A surface built from aromatic rings and methionines, with glutamates along its edges, asks a binder to cover greasy side chains while accommodating the charges beside them. That was the problem posed by this largely helical site on a WXG100 family type VII secretion target from Bacillota.

The target sequence: MKGKQMSKVIEIDTNALNSDKSSMSEELQQIQNELKSLQDEMETMNSWFTGPAAAAYQSHMEEEIENAMSVCTYLTEYMNCIEQASRAYTECEQSVAGVVNRIRI

The starting design, an 89-residue minibinder: SSSSLSSLSRRLKVRLMNIAVDTMDEFVEEELADDEDEMEELLEIAEEIREAIEEGDDDEVIELSEELKSRVDSDDLAGLADLIIRLAQ

The two are predicted to dock like this:
């Protein structure tokens, strides 16, 4: 009973972590696609928008892109940590379940 | 080819337009420092553009940006107005 209920609790926590990782992965992909589109637009913009105002605007855009890339790096590292934690809990749960099953009479 | 902008999220387009309006404010204040009446009128149009962006009224954003463009001799200010129009289309 307790081992089964403990395994259910661990499994529920693991499922929540994996669901959160999947949601973040989808948002990360969307952000990266939008940053690519912005970089392409900045290159196209140089053909028709030049001068001091264009330079000021592009400087603000480059800062925005750099900040967004830093967030993407952070999110990638965070998702890797979640994946490692999920694997560690799953391996521990399977090891505990195996010991409990051998002890039961 | 020219429709890659259409794949941008609305939130991102709004942020890009607001950066352009902020840049417009900077250049209005700099270029029209000696003409306070015209400077104030152009800054008011820029504020109306910002309000239209927040309301999601793309047609009004375009109309106001074209009005500002018609009133300036500045290539910088006209270019910023054109940028906002392209983002709103």
């Amino acid at each position: 009973m307790k081992g089964k209920q403990m395994s259910k609790v661990i499994e529920i926590d693991t499922n929540a972590l994996n669901s959160d990782k999947s949601s973040m992965s989808e948002e990360l992909q969307q952000i990266q696609n939008e940053l690519k589109s912005l970089q392409d637009e900045m290159e196209t913009m140089n053909s028709w928008f030049t001068g001091p105002a264009a330079a000021a605007y592009q400087s603000h855009m480059e800062e925005e892109i750099e900040n967004a890339m830093s967030v993407c790096t952070y999110l990638t590292e965070y998702m890797n940590c979640i994946e490692q934690a999920s694997r560690a809990y799953t391996e521990c749960e399977q090891s505990v379940a195996g010991v409990v099953n051998r002890i039961r009479i | 080819s020219s429709s890659s902008l259409s794949s941008l999220s609305r939130r991102l387009k709004v942020r890009l337009m607001n950066i352009a309006v902020d840049t417009m404010d900077e250049f209005v204040e700099e270029e029209l420092a000696d003409d306070e009446d015209e400077m104030e009128e152009l800054l008011e149009i820029a504020e109306e553009i910002r309000e239209a962006i927040e309301e999601g009224d793309d047609d009004e954003v375009i109309e106001l940006s074209e009005e500002l463009k018609s009133r300036v001799d500045s290539d910088d200010l006209a270019g910023l107005a054109d940028l906002i129009i392209r983002l709103a289309q």

The binder met the site mainly through its first and fourth helices. Helix 1 lay against the target's Tyr57, His60 and Glu64, helix 4 covered the stretch from Trp48 to Ala53, and the binder's N-terminal loop reached the target's Glu34 and Glu41. Every structure and every effect on binding described here was computed, not measured.

L87F: predicted binding improved over the starting design. Leu87, on the binder's helix 4, had only grazed the target's Tyr57, and the phenylalanine did no more, although the binder's Leu83 gained a contact with target Met45. The ring may have helped its neighbours settle, but its own contacts did not explain the gain. This mutant became the template, the design on which further edits were made.

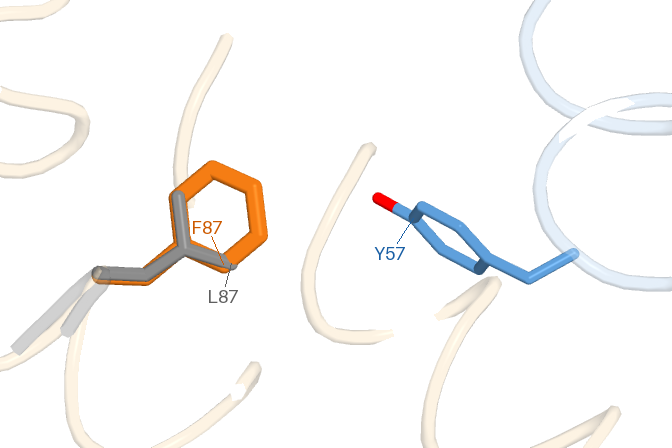
L87F beside the target's Tyr57, with the old side chain in gray, the new one in orange and the target in blue. Only one of the repeated predictions is pictured each time, with dashes for its possible hydrogen bonds; some don't hold up in repeat predictions, and the text doesn't count them.

The R86F mutant, modelled in complex with the target, was seemingly a weaker binder than the template. Arginine and phenylalanine both lay against the target's Trp48 from helix 4. Elsewhere, binder Glu26 gained a hydrogen bond to target His60, while the backbone of binder Ser9 lost its bond to target Glu34. The ring found no new partner, and removing a positive charge near an acidic surface may have cost something.

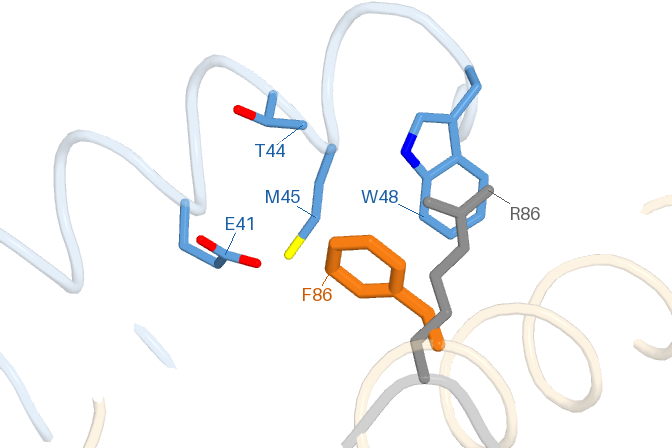
R86F with the target's Glu41, Thr44, Met45 and Trp48.

For L80F, the model expected binding to fall. Leu80, on helix 4, rested against the target's Phe49 and Ala53, and phenylalanine kept the same partners. The binder's Leu5 and Thr23 gained contacts, but its Leu12 came away from target Glu34. Such distant changes suggested that the interface had to adjust around the larger ring. Leucine stayed.

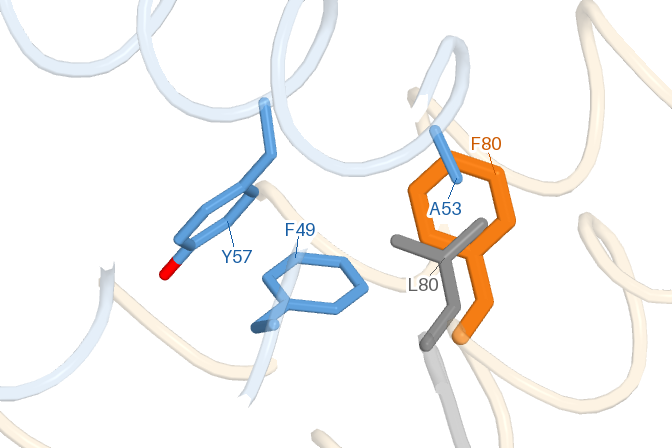
L80F among the target's Phe49, Ala53 and Tyr57.

T23K: computed binding deteriorated against the template. Thr23, on helix 1, had only brushed the target, whereas lysine lay along its Ala56, Tyr57 and His60. The added contact brought no salt bridge, so the likely cost was a charge held against the surface without a partner.

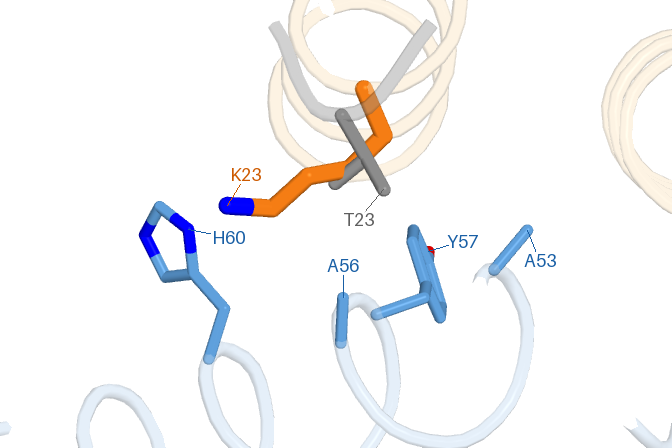
T23K facing the target's Ala53, Ala56, Tyr57 and His60.

Modelled with the target, the D76L mutant appeared to bind more weakly. Asp76, on helix 4, had hydrogen-bonded to the backbone of target Ala53, near the start of a helix, where exposed amide groups commonly welcome a carboxylate. Leucine touched the target's Pro52 and Ala56 but could not make that bond. The binder shifted, rearranging its contacts around target Glu34 and Glu41, which suggested that the aspartate had helped hold it in register.

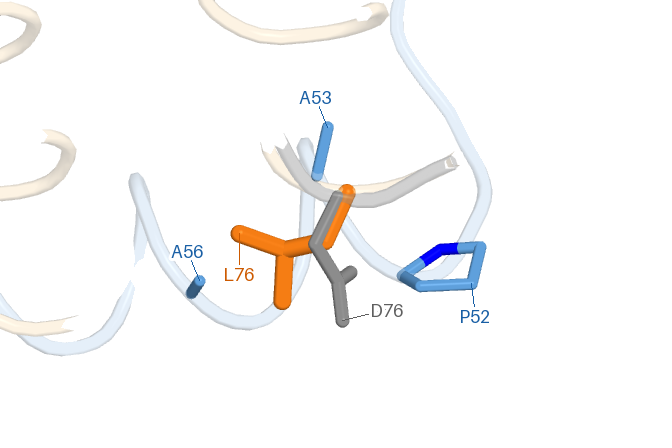
D76L near the target's Pro52, Ala53 and Ala56, with the old binder laid onto the new pose.

For L5N, binding was expected to hold. Leu5, in the N-terminal loop, had leaned on the target's Glu41 and Met45, and asparagine found no lasting partner. New contacts from the binder's Leu8, Asp82 and Phe87 may have made up the difference. The template was unchanged.

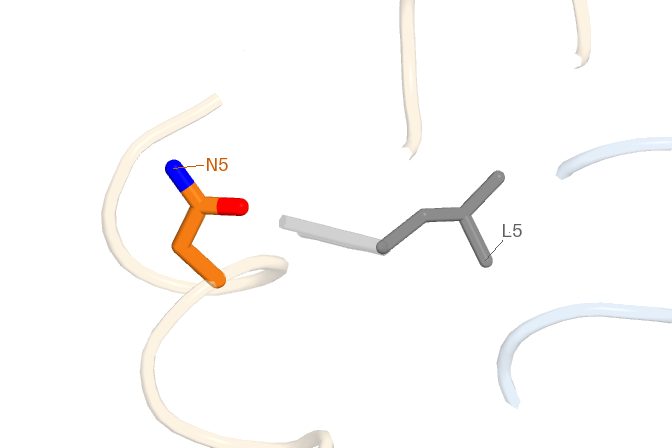
L5N, with the old binder laid onto the new pose and no target residue near enough to draw.

L83F: predicted binding deteriorated sharply. Leu83, on helix 4, sat among the target's Met45, Trp48, Phe49 and Tyr57. Phenylalanine reached the same residues, but the binder moved on the target. An aromatic ring would seem good company for that cluster, so the trouble was probably a lack of room.

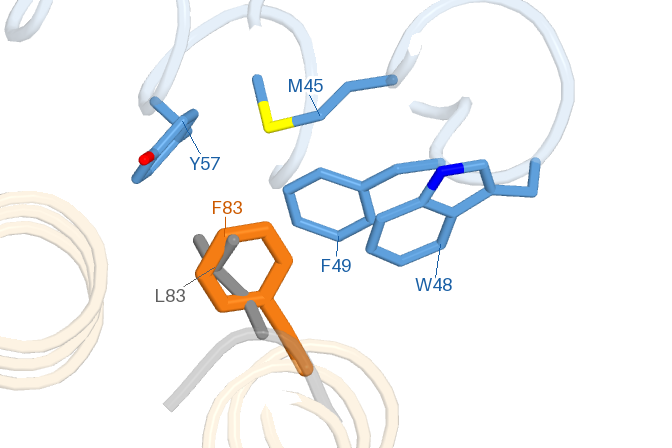
L83F among the target's Met45, Trp48, Phe49 and Tyr57.

The T23A mutant looked a weaker binder in the modelled complex. Threonine had made glancing contact with the target's Ala53, Ala56, Tyr57 and His60, and alanine kept no steady contact at all. Even that loose coverage apparently contributed, and threonine was retained.

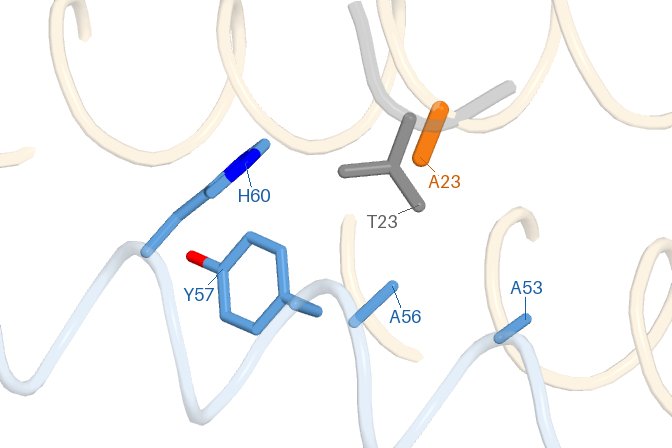
T23A opposite the target's Ala53, Ala56, Tyr57 and His60.

For L16A, the model expected binding to rise. Leu16, on helix 1, had pressed against the target's Leu38. Alanine touched Met61 instead and kept the hydrogen bond from its backbone to target Tyr57. The binder's Ile19, Asp82 and Phe87 now reached the target's Met61, Trp48 and Leu38 respectively, though binder Leu83 lost target Phe49. Trimming the side chain seemed to let the surrounding residues fit more closely, and this mutant became the template.

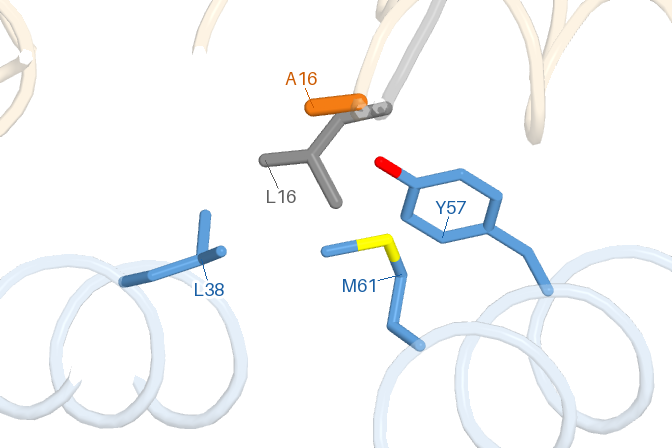
L16A with the target's Leu38, Tyr57 and Met61.

L80E: predicted binding fell far below that of the template. The mutant could not be placed reliably on the target, so there were no new contacts to interpret. Leucine had occupied a nonpolar spot against the target's Phe49 and Ala53, where a carboxylate would presumably shed its water and get nothing in return.

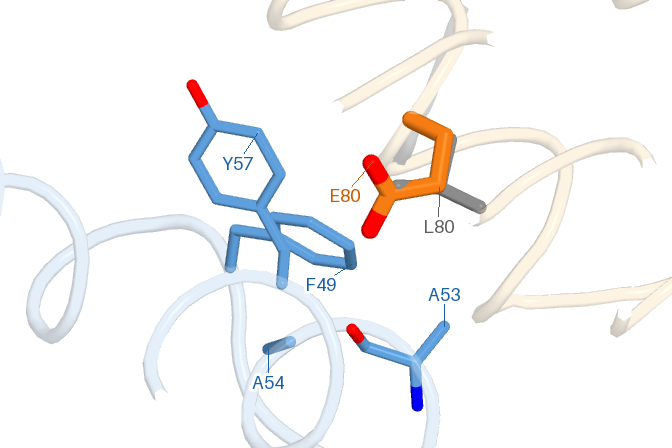
The L80E mutant laid onto the earlier design's pose, beside the target's Phe49, Ala53, Ala54 and Tyr57.

The R86F mutant, now modelled on the template carrying Ala16, was seemingly no different as a binder. The ring kept arginine's contact with target Trp48 and also reached Glu41. The binder's Leu12 and Leu83 gained contacts while its Leu5, Ser9 and Asp82 lost some, perhaps an even exchange. The earlier penalty thus appeared to depend on the surroundings, but the edit was again left behind.

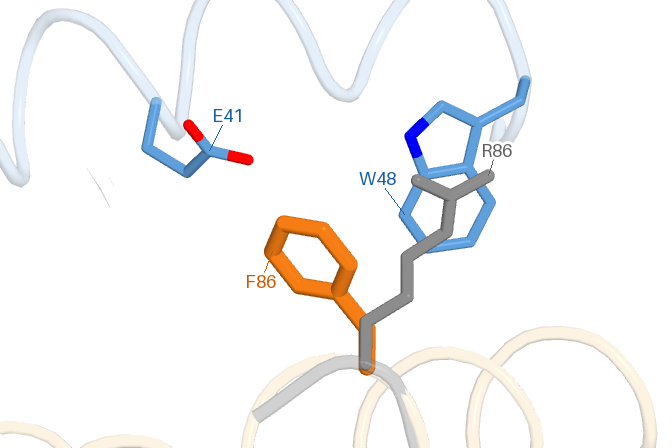
R86F beside the target's Glu41 and Trp48.

For L83A, binding was predicted to rise. Leucine had touched the target's Met45, Trp48 and Tyr57, and alanine kept only Met45. In return, binder Leu80 reached target Tyr57, and the binder's Leu8 and Leu12 met the target's Ser37 and Leu35, although the Ser9 backbone lost its bond to target Glu34. Together with L83F, this suggested that bulk here held the binder off the aromatic cluster. The edit joined the template.

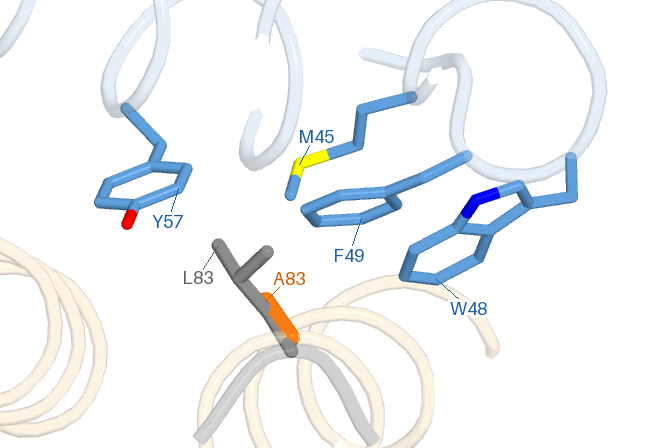
L83A facing the target's Met45, Trp48, Phe49 and Tyr57.

S3R: computed binding held steady against the template. Neither serine nor arginine made a persistent contact from this part of the binder's N-terminal loop. The added charge was probably too far from the target's glutamates to matter, and it was not kept.

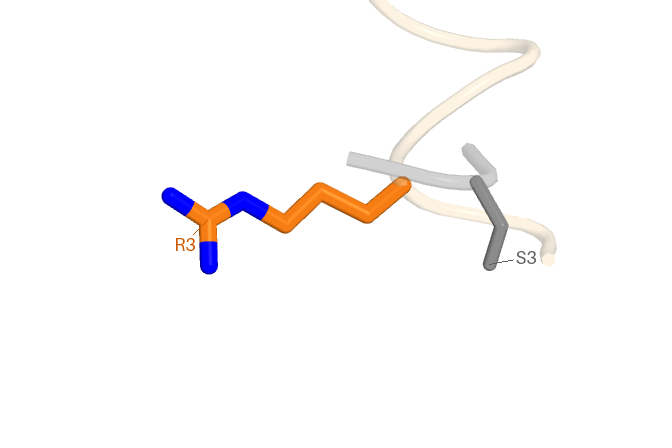
S3R, with the old binder superimposed on the new pose and no target residue within drawing distance.

In the modelled complex, the L5V mutant seemed to bind about as well as the template. Leucine had rested on target Glu41, whereas valine lay against Gln30, and binder Leu8 lost touch with target Glu34. As with asparagine, the loop seemed able to rearrange at little cost. Leu5 remained.

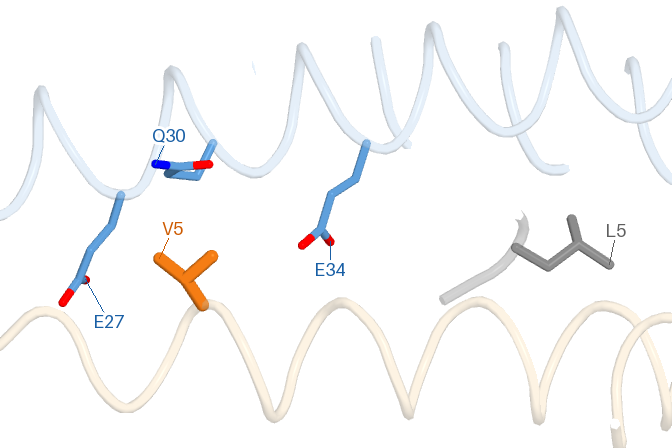
L5V near the target's Glu27, Gln30 and Glu34, with the old binder laid onto the new pose.

For D82Q, the model expected binding to hold. Aspartate and glutamine both lay against the target's Trp48 from helix 4, though binder Phe87 lost its contact with target Met45. Touching the tryptophan apparently did not require a charge, and the template stayed as it was.

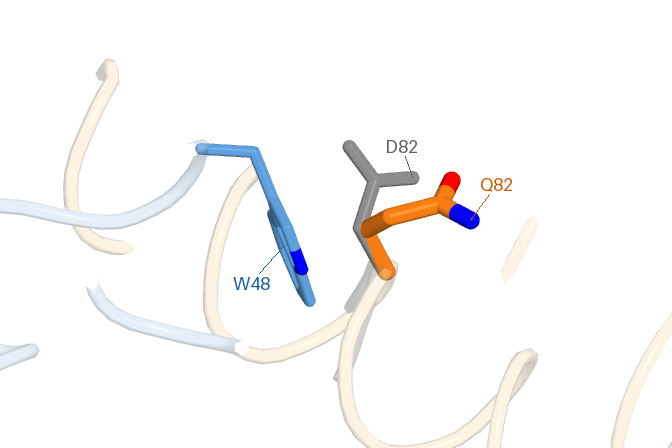
D82Q next to the target's Trp48.

A20I: predicted binding weakened relative to the template. Ala20, on helix 1, sat directly against the target's Tyr57. Isoleucine did too, but that tyrosine lost both its hydrogen bond to the backbone of binder Ala16 and its contact with binder Leu80. The binder's Ala83 also traded target Met45 for Phe49. The branched side chain probably crowded a ring on which both binder helices depended.

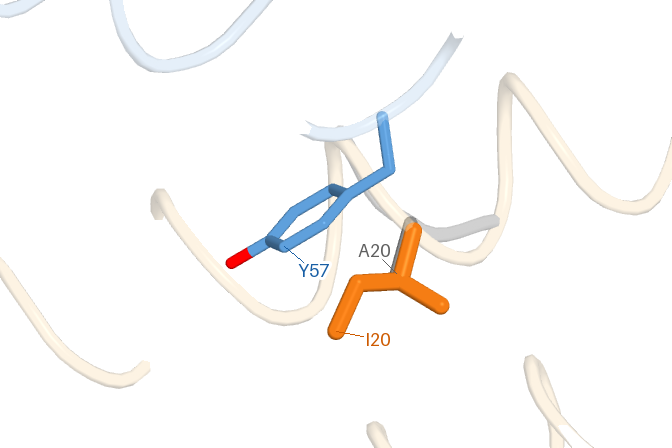
A20I against the target's Tyr57.

The L12V mutant, modelled on the target, appeared neither stronger nor weaker. Leu12, on helix 1, had touched the target's Glu34 and Leu35. Valine kept Glu34 and exchanged Leu35 for Leu38, while binder Ser9 regained its backbone bond to Glu34. Either aliphatic side chain seemed adequate, and leucine was kept.

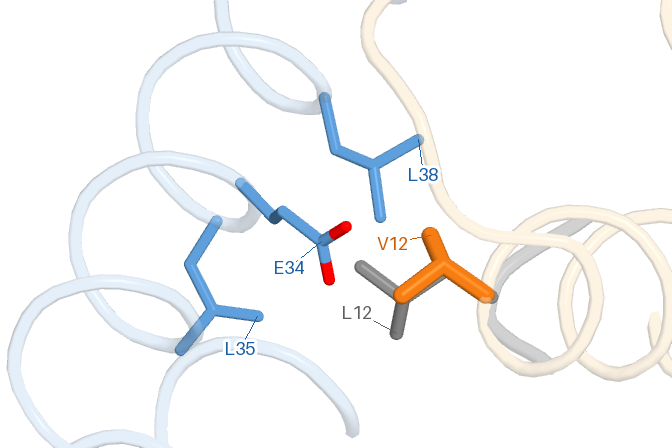
L12V with the target's Glu34, Leu35 and Leu38.

For T23H, binding was expected to stay level. In this template Thr23 rested on target Tyr57, and histidine added contact with Ala56 and a hydrogen bond to His60. However, the binder's Arg15, Phe27 and Phe87 lost their packing against the target's Glu64, Ala56 and Met45 respectively. The local gain was plausibly cancelled by those losses, and the edit was not carried forward.

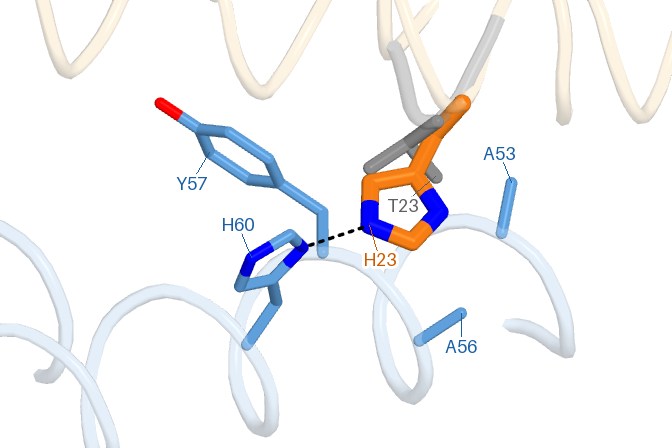
T23H beside the target's Ala53, Ala56, Tyr57 and His60.

E26A: predicted binding was essentially unchanged. Glu26, on helix 1, had only skimmed the target's His60, and alanine made no lasting contact. The glutamate appeared to add little at this edge of the interface, and the template was left alone.

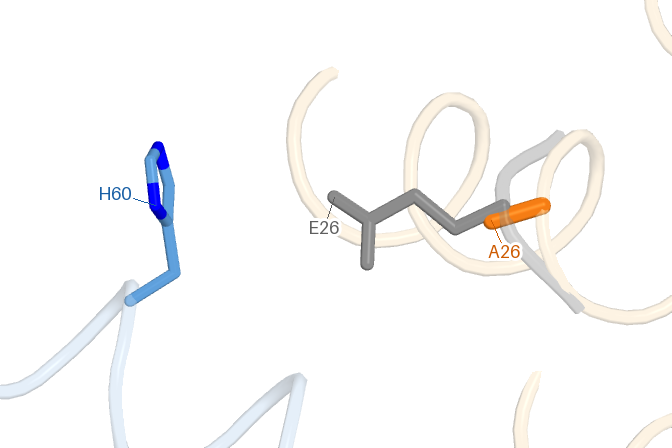
E26A near the target's His60.

The best design overall carried L16A, L83A and L87F. It was predicted to bind far better than the starting design, and its interface was modelled with confidence.

The final sequence: SSSSLSSLSRRLKVRAMNIAVDTMDEFVEEELADDEDEMEELLEIAEEIREAIEEGDDDEVIELSEELKSRVDSDDLAGLADAIIRFAQ

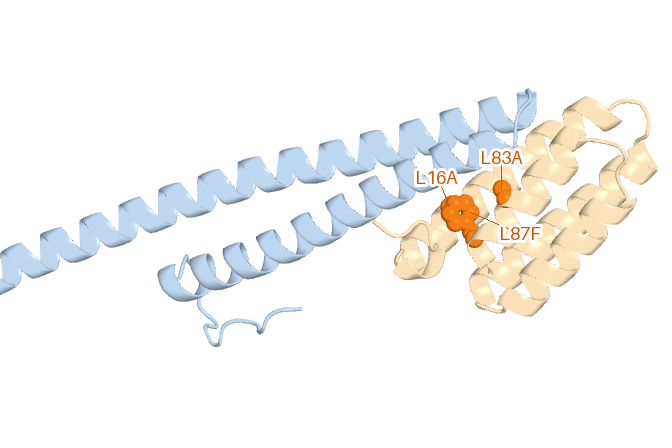
The final complex, with the target in pale blue, the binder in pale orange and the side chains changed by L16A, L83A and L87F as orange spheres.

What the predictions favored on this target was a close nonpolar fit around its Tyr57 and the neighbouring Met45, Trp48, Phe49 and Met61. That meant alanine at binder positions 16, 20 and 83, with larger residues around them: leucine at 80, and phenylalanine at 87, which finally lay on the target's Leu38 and Met45. The binder's Ile19 and Phe27 also covered much of the site, though neither was varied. Polar contacts completed the fit, with binder Asp76 bonded to the backbone of target Ala53, the backbone of binder Ala16 bonded to target Tyr57, and the binder's Arg15 and Arg86 paired with the target's Glu64 and Glu41.

Threonine or histidine served at binder position 23, while positions 3, 5, 12, 26 and 82 tolerated the edits tried without gaining from them. The predictions argued against extra bulk at 20, 80 or 83, a carboxylate at 80, lysine or alanine at 23, and giving up the hydrogen bond at 76. At the centre of this site, they favored side chains small enough to let their neighbours reach the target.